# Strand, loop and helix: a minibinder on SecB

The target is the preprotein translocase subunit SecB from Bacteroidia, a chaperone that helps keep proteins ready for export. Everything here, structures and outcomes alike, is a computer prediction; nothing was measured at the bench.

Target sequence: MSTIHPEFISILSIRVYRAMVTSSEEFMENQVKPDGFEIKLGQNTALNIENKNVRIRLNVQIEAMKAETEPIGLSGDYGLEFQIRVENLEEFVTEKDGIMIIDRKLGNTLIGIVFSTARGIIFERTSSTFFNGVLLPVIDPNTLLYKK

Starting design, 87 residues: NYLEINLEIILKGGKLEIFLTITSERYTVDFTIDVLPGNKAEIIIRRYRNADGPGEPNEFLSERVFIKEFPPDADVMDIIFMAIDQL

In silico complex, binder last:
């Protein structure tokens, strides 16, 4: 089982390739204050083992809601790209029956880095919009199910 | 050495759905993970052989369906790797 060496992990670049807030005519006419958000998270990760590079593209789609179920016409779409070097990347990739699998320790480490960073970036980018600052929640079932 | 991972996490109306695709050079595996009440997940694993060229569909090989329990303190990544362990 491979061990995470933080000194072997470097964030080479972070790029916001999409940052968009859309307001419908209905929202602009009524400017209903949201009482919640629906969030869709997408991630694409590509590994180049020879070059020891991991590219992670994170897409975050946010829909402002009223009464937890009714969209109010305010939405956000954010795309972030991380280029990360892992000096011992090949130690975390195994193959089973022609399927390559990334070790969970590395997977958890990289996801933790990019989600925490994305939370800060999106909060800052939404602070000057009608969203007035959106903080992405910690994404785990226990937080979502037992948050109260 | 080619590995691409696509992960989509959707939280809507208190329901959590997870879609994971792992693409290697010759094979693709799709996971559909629906989180159910009672700390359970329905996991659908579909295996494909990759198409030789663009525009051609991947060849479906197999489908397996599981219902698995997870601990109350599991996070999303725990559930995802629980599903991967079923390969």
């Amino acid at each position: 089982m491979s061990t995470i060496h933080p000194e072997f992990i470097s964030i080479l670049s972070i790029r916001v390739y999409r940052a968009m807030v859309t307001s419908s005519e209905e929202f602009m006419e009524n400017q209903v204050k949201p009482d919640g958000f629906e969030i869709k998270l997408g991630q694409n990760t590509a590994l180049n083992i020879e070059n020891k590079n991991v590219r992670i593209r994170l897409n975050v789609q946010i829909e402002a809601m009223k009464a937890e179920t009714e969209p109010i016409g305010l939405s956000g779409d954010y795309g972030l790209e991380f280029q990360i070097r892992v000096e011992n990347l090949e130690e975390f990739v195994t193959e089973k029956d022609g399927i390559m699998i990334i070790d969970r320790k590395l997977g958890n480490t990289l996801i933790g880095i990019v989600f925490s960073t994305a939370r800060g970036i999106i909060f800052e980018r939404t602070s000057s919009t009608f969203f007035n600052g959106v903080l992405l929640p910690v994404i785990d079932p226990n937080t979502l199910l037992y948050k109260k | 050495n080619y590995l691409e991972i696509n992960l989509e996490i959707i939280l809507k109306g208190g329901k959590l759905e997870i879609f994971l695709t792992i693409t290697s050079e010759r094979y693709t595996v799709d996971f559909t993970i629906d989180v159910l009440p009672g700390n359970k997940a329905e996991i659908i694993i579909r295996r494909y052989r990759n198409a030789d060229g663009p525009g051609e569909p991947n060849e479906f090989l197999s489908e397996r369906v599981f219902i698995k329990e997870f601990p109350p303190d599991a996070d999303v990544m725990d559930i995802i790797f629980m599903a991967i362990d079923q390969l």

In the starting model, the binder's strand 1 runs alongside the target strand that spans E38 to N48. Backbone hydrogen bonds link the binder's L3, I5, L7 and I9 to the target's L47, T45, Q43 and L41. The binder's E8 forms a salt bridge with K40. Strands 2 and 3 bring I22, Y27 and V29 against the target's I99. At the other end, helix 1 and the loop before it face the target's P141 loop and its helix around R104. Each step below mutates the best design so far, called the parent.

## Strand 3 and a neighboring loop

Step 1 makes two mutations: Y to W at position 27 and N to Q at position 39. Y27, on strand 3, rests against the target's G98 and I99, while N39, in a loop, only grazes Y146.

Predicted binding is essentially unchanged, and the parent stays as it is. W27 keeps I99 but lets go of G98, and Q39 merely brushes N142. One large aromatic side chain replaces another, which probably explains why so little happens.

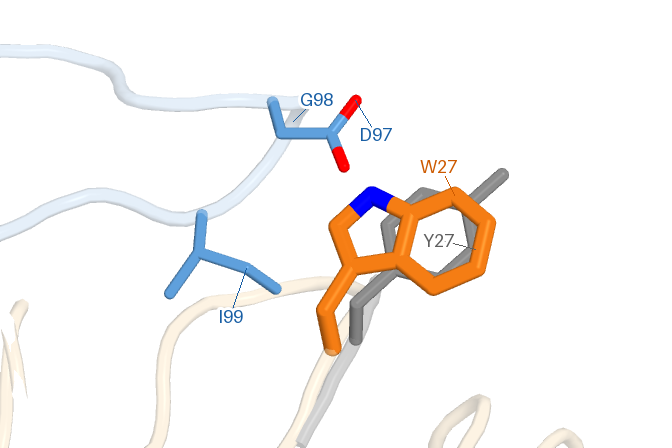
Y to W at position 27, near the target's D97, G98 and I99, with the old side chain in gray, the new one in orange and the target's residues in blue. These views use one predicted model apiece and draw its polar contacts as dashes; the description keeps to bonds found in a majority of the models.

## Helix 1 and the loop before it

Step 2 is a single mutation, V to A at position 76, where helix 1 begins. V76 lies against the target's I139 and P141.

This leaves predicted binding about where it was, so the parent is kept. The smaller A76 just skims L145, and a backbone hydrogen bond from the binder's P72 to N142 disappears. The level result suggests that valine's extra bulk earns little here.

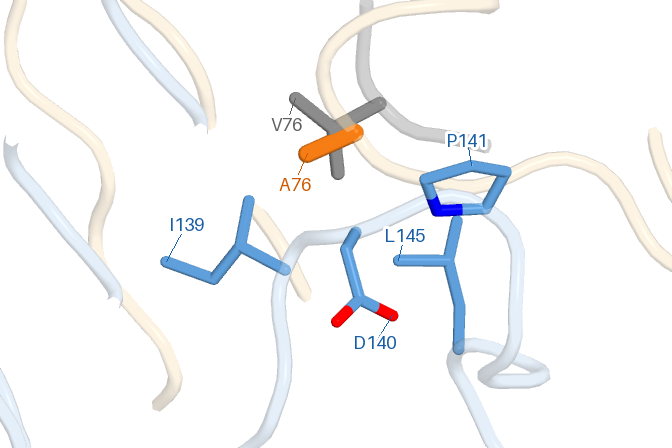
V to A at position 76, near the target's I139, D140, P141 and L145.

Step 3 is A to W at position 74, in the loop before the helix. A74 has only glancing contact with the target's P141 and N142.

Again predicted binding is unchanged, and the parent stands. W74 has only glancing contact too, now with D140 and P141. A big aromatic side chain that finds no steady partner probably has little to add.

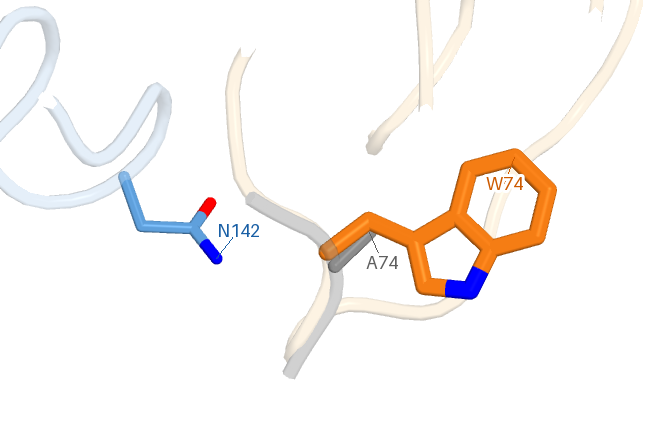
A to W at position 74, near the target's N142.

Step 4 is F to W at position 81, on helix 1. F81 sits against the target's R104.

Predicted affinity rises, and W81 is carried forward in a new parent. W81 reaches I102, R104 and N108, and also hydrogen-bonds to N108. The salt bridge between the binder's D85 and R104 drops out of this model, so the gain comes despite that loss. The likely reason is that tryptophan is larger than phenylalanine and can form a hydrogen bond, which phenylalanine's side chain cannot.

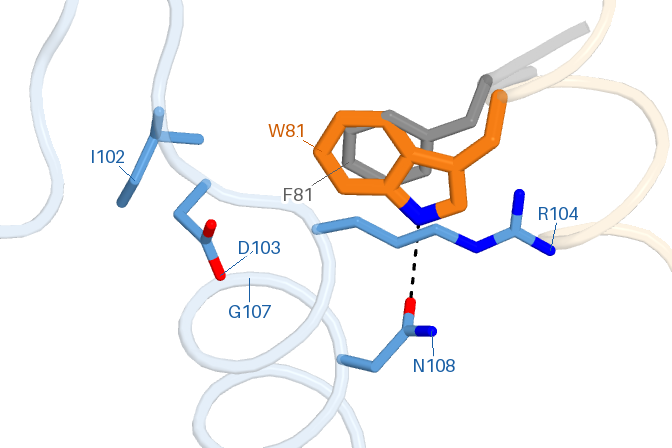
F to W at position 81, near the target's I102, D103, R104, G107 and N108.

Step 5 combines D to S at position 75 with V to A at position 76. D75, in the loop, grazes the target's I139, D140 and P141; V76 lies against I139 and P141.

Predicted binding is improved, and both mutations join the parent. S75 settles against N142, while A76 rests on P141 and forms a backbone hydrogen bond with it, as does the neighboring M77. Because V to A alone changed nothing in an earlier parent, S75 or the pairing may matter more, but S75 is not tested alone. One plausible reason is that serine removes a negative charge close to the target's own D140.

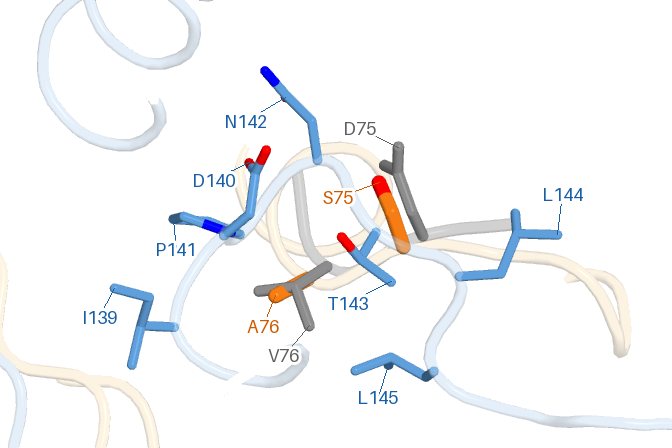
V to A at position 76 and D to S at position 75, near the target's I139 to L145.

## Strand 1, along the target's strand

Step 6 makes four mutations: L to I at position 3, N to D at position 6, S to D at position 75 and W to N at position 81. L3 pairs with L47 through the backbone and lies against L47 and M100. N6 hydrogen-bonds to N44, S75 rests on N142, and W81 holds I102, R104 and N108.

Predicted affinity falls sharply, and the parent is unchanged. I3 keeps its backbone bond and now also meets I49 and V93, and D6 keeps its bond to N44. D75, however, only grazes the target, and N81 loses I102. The smaller, more polar asparagine may be part of the problem, but four mutations share the result.

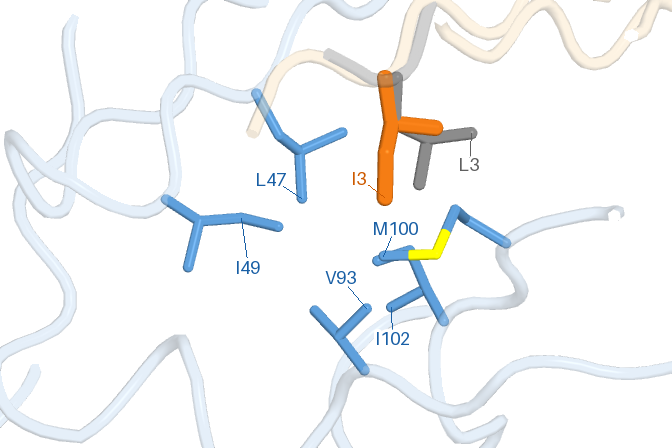
L to I at position 3, near the target's L47, I49, V93, M100 and I102.

Step 7 returns to the same parent with L to I at position 3 and N to D at position 6, now joined by E to P at position 25 and D to P at position 52. L3 and N6 have the contacts just described; E25 and D52, both in loops, have no steady contact with the target.

Predicted binding is improved, and all four mutations enter the parent. I3 spreads over L47, I49, V93 and M100, D6 holds N44, P25 just reaches M100, and P52 stays clear of the target. The wider hydrophobic contact of I3 may contribute, though the credit is shared. The result also shifts suspicion for the previous fall toward D75 and N81.

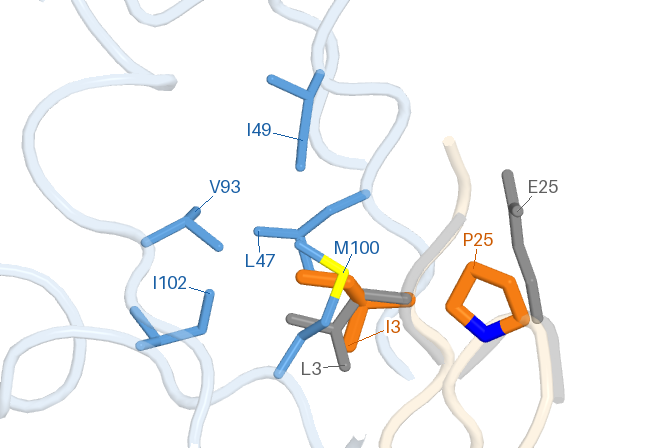
L to I at position 3 and E to P at position 25, near the target's L47, I49, V93, M100 and I102.

Step 8 is L to A at position 7. L7 pairs with the target's Q43 through a backbone hydrogen bond.

Predicted affinity falls, and the parent keeps its leucine. A7 retains the backbone bond and even rests against Q43. Elsewhere, I9 loses P141 and S75 loses T143, but the contacts at position 7 itself do not explain the drop.

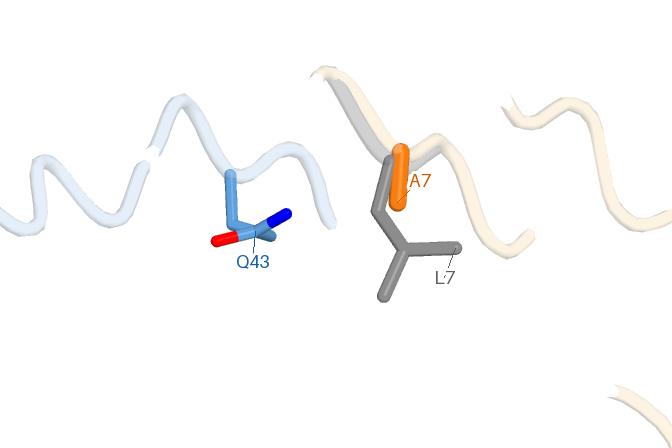
L to A at position 7, near the target's Q43.

Step 9 makes four mutations: N to S at position 1, Y to F at position 2, I to L at position 3 and A to P at position 76. N1 pairs with I49 through the backbone, and Y2 grazes L47. I3 covers L47, I49, V93 and M100, while A76 rests on P141 and L145 and bonds to P141 through its backbone.

Predicted binding is roughly unchanged, and the parent stays. S1 keeps its bond to I49 and adds a backbone one to E50, and F2 lies on N48. L3 gives up I49 and V93 but gains I102; P76 loses its backbone bond. Leucine and isoleucine are similar in size and greasiness, which fits the level result.

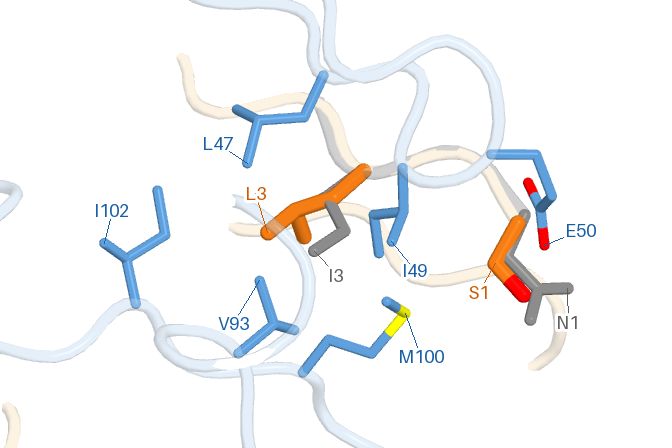
I to L at position 3 and N to S at position 1, near the target's L47, I49, E50, V93, M100 and I102.

Step 10 pairs I to P at position 9 with D to E at position 73. I9 forms a backbone hydrogen bond with L41 and lies against L41 and P141; D73, in a loop, brushes L144.

Predicted binding is greatly reduced, and the parent is retained. The whole binder shifts, P9 has no steady contact, and the backbone bond between the binder's L11 and the target's I39 is lost as well. Proline cannot take part fully in a strand's backbone bonding, so it is the likelier cause, although E73 came with it.

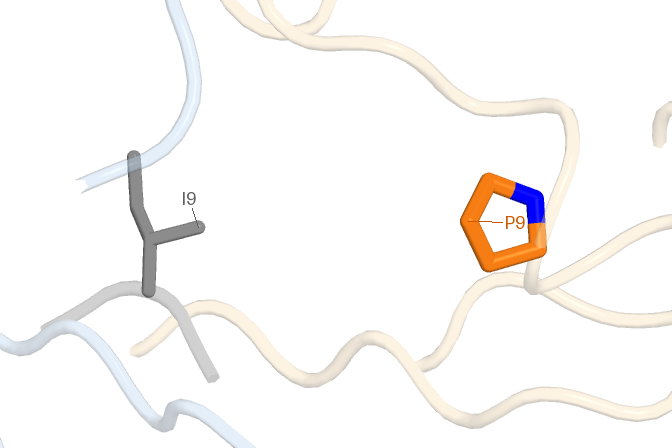
I to P at position 9, with the old binder laid onto the new pose and no target residue close enough to be drawn.

Step 11 joins I to T at position 3 with P to L at position 72. I3 has its four hydrophobic neighbors and its backbone bond to L47; P72 has no steady contact.

Predicted affinity falls by a large margin, and the parent stays. T3 keeps L47 and M100 but loses I49 and V93, while L72 gains a backbone hydrogen bond to N142. Threonine is more polar than isoleucine, a probable handicap among greasy neighbors, though the two mutations are not separated.

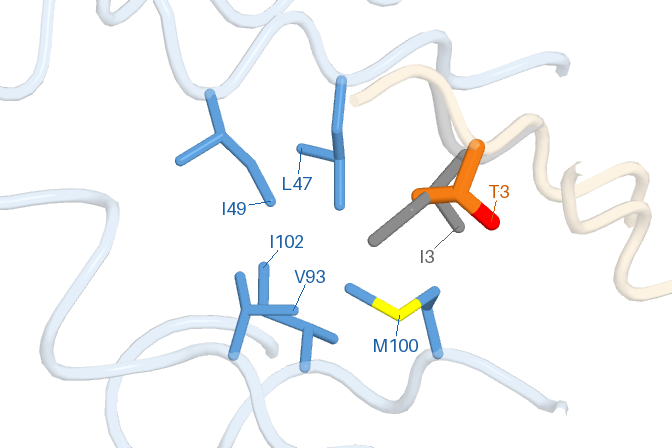
I to T at position 3, near the target's L47, I49, V93, M100 and I102.

Step 12 makes four mutations: Y to F at position 2, E to G at position 4, I to D at position 10 and V to G at position 35. Y2 grazes L47, E4 hydrogen-bonds to N44, I10 skims I39 and K40, and V35, on strand 3, rests on Y146.

Predicted binding is reduced, and the parent is kept. F2 meets N48 and D10 gains a salt bridge with K40, but G4 loses the bond to N44 and G35 loses Y146. Glycine has no side chain to hold either contact, which may outweigh the new charge pair.

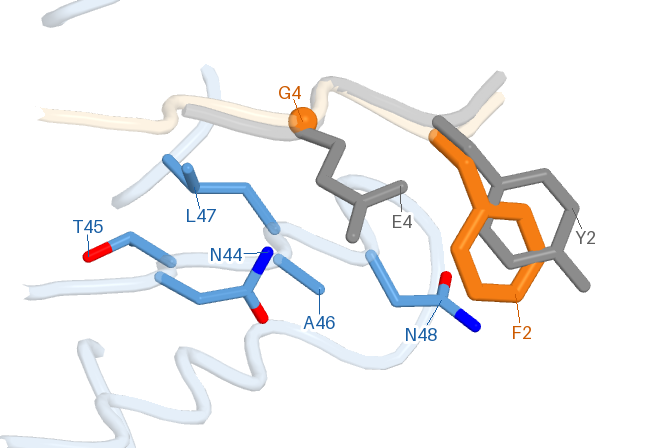
Y to F at position 2 and E to G at position 4, near the target's N44 to N48.

## The loops at either end

Step 13 is S to F at position 75. S75 hydrogen-bonds to the backbone of the target's P141 and rests on N142 and T143.

Predicted affinity falls, and serine remains in the parent. F75 keeps N142 and T143 and adds L144, but the hydrogen bond is gone. Phenylalanine's side chain has no polar group to replace it, a likely reason for the loss.

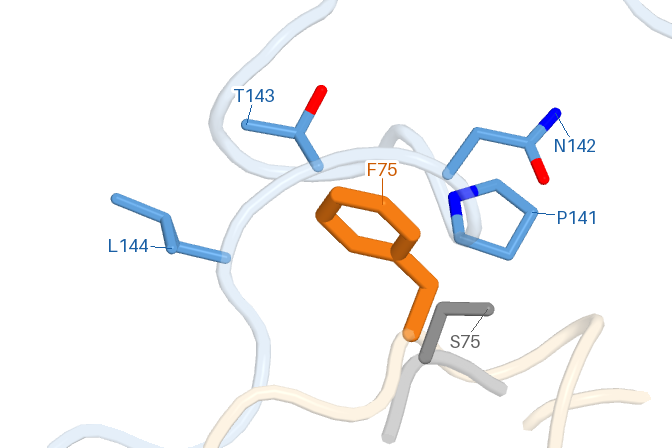
S to F at position 75, near the target's P141, N142, T143 and L144.

Step 14 combines S to W at position 24 with D to L at position 85. S24 hydrogen-bonds to the backbone of M100 and lies against it; D85, on helix 1, forms a salt bridge with R104.

The outcome is a large fall in predicted affinity, and the parent holds. W24 keeps the M100 contacts and adds I99, whereas L85 touches nothing steadily. Leucine has no charge to offer R104, which may explain much of the fall, even though the binder's D78 now pairs with that arginine. W24 could also share the blame.

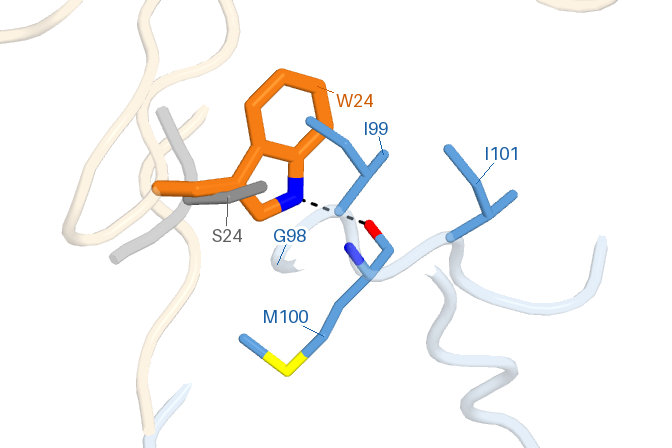
S to W at position 24, near the target's G98, I99, M100 and I101.

## Strand 1 and the helix start again

Step 15 makes four mutations: Y to F at position 2, I to M at position 3, E to Q at position 4 and R to Y at position 47. Y2 grazes L47, I3 covers its hydrophobic patch, E4 bonds to N44, and R47, on strand 4, brushes D97 and I99.

Predicted binding is about the same, and the parent does not change. F2 rests on N48, M3 trades I49 and V93 for I102, Q4 lies against N44 without the hydrogen bond, and Y47 has no steady contact. Methionine is also hydrophobic, which fits the small effect.

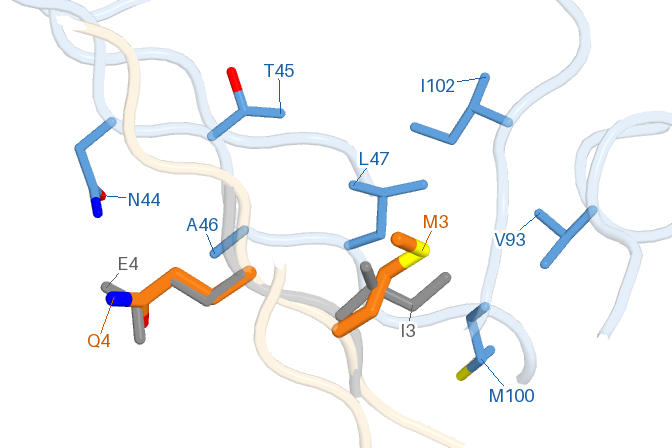
I to M at position 3 and E to Q at position 4, near the target's N44 to L47, V93, M100 and I102.

Step 16 makes four mutations: P to E at position 25, F to L at position 66, S to D at position 75 and A to V at position 76. P25 grazes M100 and F66 has no steady contact. S75 bonds to the backbone of P141, and A76 pairs with P141 through its own backbone.

Predicted binding is much reduced, and the parent stays. E25 and L66 have no steady contact. D75 only skims I139 and P141, V76 moves its backbone bond to I139, and M77 loses its bond to P141. The weakened hold on P141 is the probable reason, but no single mutation can be blamed.

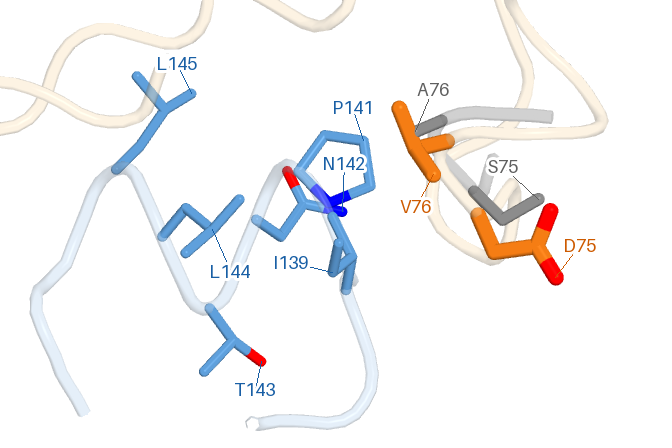
A to V at position 76 and S to D at position 75, near the target's I139 and P141 to L145.

Step 17 makes four mutations: N to H at position 1, P to V at position 25, S to A at position 75 and M to L at position 77. N1 pairs with I49 through the backbone, P25 grazes M100, and S75 bonds to the backbone of P141. M77 rests on I111, P141 and N142 and has a backbone bond with P141.

Predicted affinity drops heavily, and the parent is kept. H1 gains E50 and M100, and V25 touches nothing steadily. A75 keeps only N142, while L77 loses P141 altogether. Alanine cannot replace serine's side-chain hydrogen bond, a likely contributor among the four.

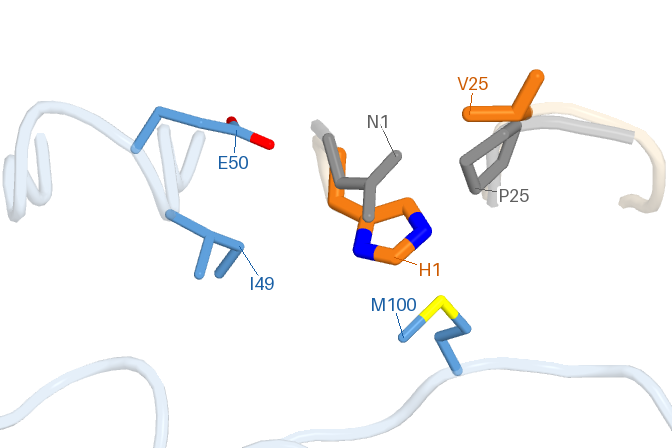
N to H at position 1 and P to V at position 25, near the target's I49, E50 and M100.

## The design that remains

The overall best is the parent set at step 7, with a predicted affinity far above that of the start. It carries I3, D6, P25, P52, S75, A76 and W81.

Final design: NYIEIDLEIILKGGKLEIFLTITSPRYTVDFTIDVLPGNKAEIIIRRYRNAPGPGEPNEFLSERVFIKEFPPDASAMDIIWMAIDQL

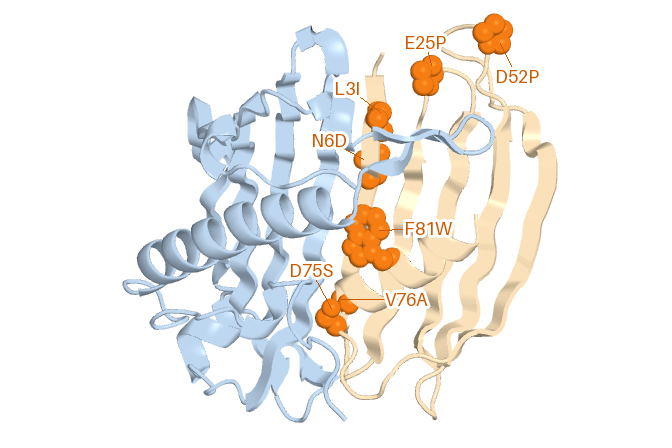
The whole final complex, with the target in pale blue, the binder in pale orange and the side chains that differ from the start as orange spheres.

## What this target wants from a binder

The predictions favor a binder strand that pairs cleanly with the target's strand from I39 to I49. Position 3 wants a hydrophobic side chain: isoleucine, leucine and methionine all serve, while threonine appears in a large fall. Position 7 favors leucine over alanine, for reasons the contacts leave open. Proline at position 9 is best avoided. At position 4, a side chain that can reach N44 looks safer than glycine.

In the loop before the helix, position 75 favors a small polar serine that can bond to the backbone of P141. Phenylalanine there is worse on its own, and aspartate and alanine appear only in steps with large falls. Position 76 tolerates alanine well, and valine offers no clear gain.

On the helix, position 81 favors a large aromatic side chain, best as tryptophan, against I102, R104 and N108. An acidic residue at position 85 suits R104, although its replacement was tested only alongside W24. New contacts alone are a poor guide: several mutations gain them while predicted binding falls.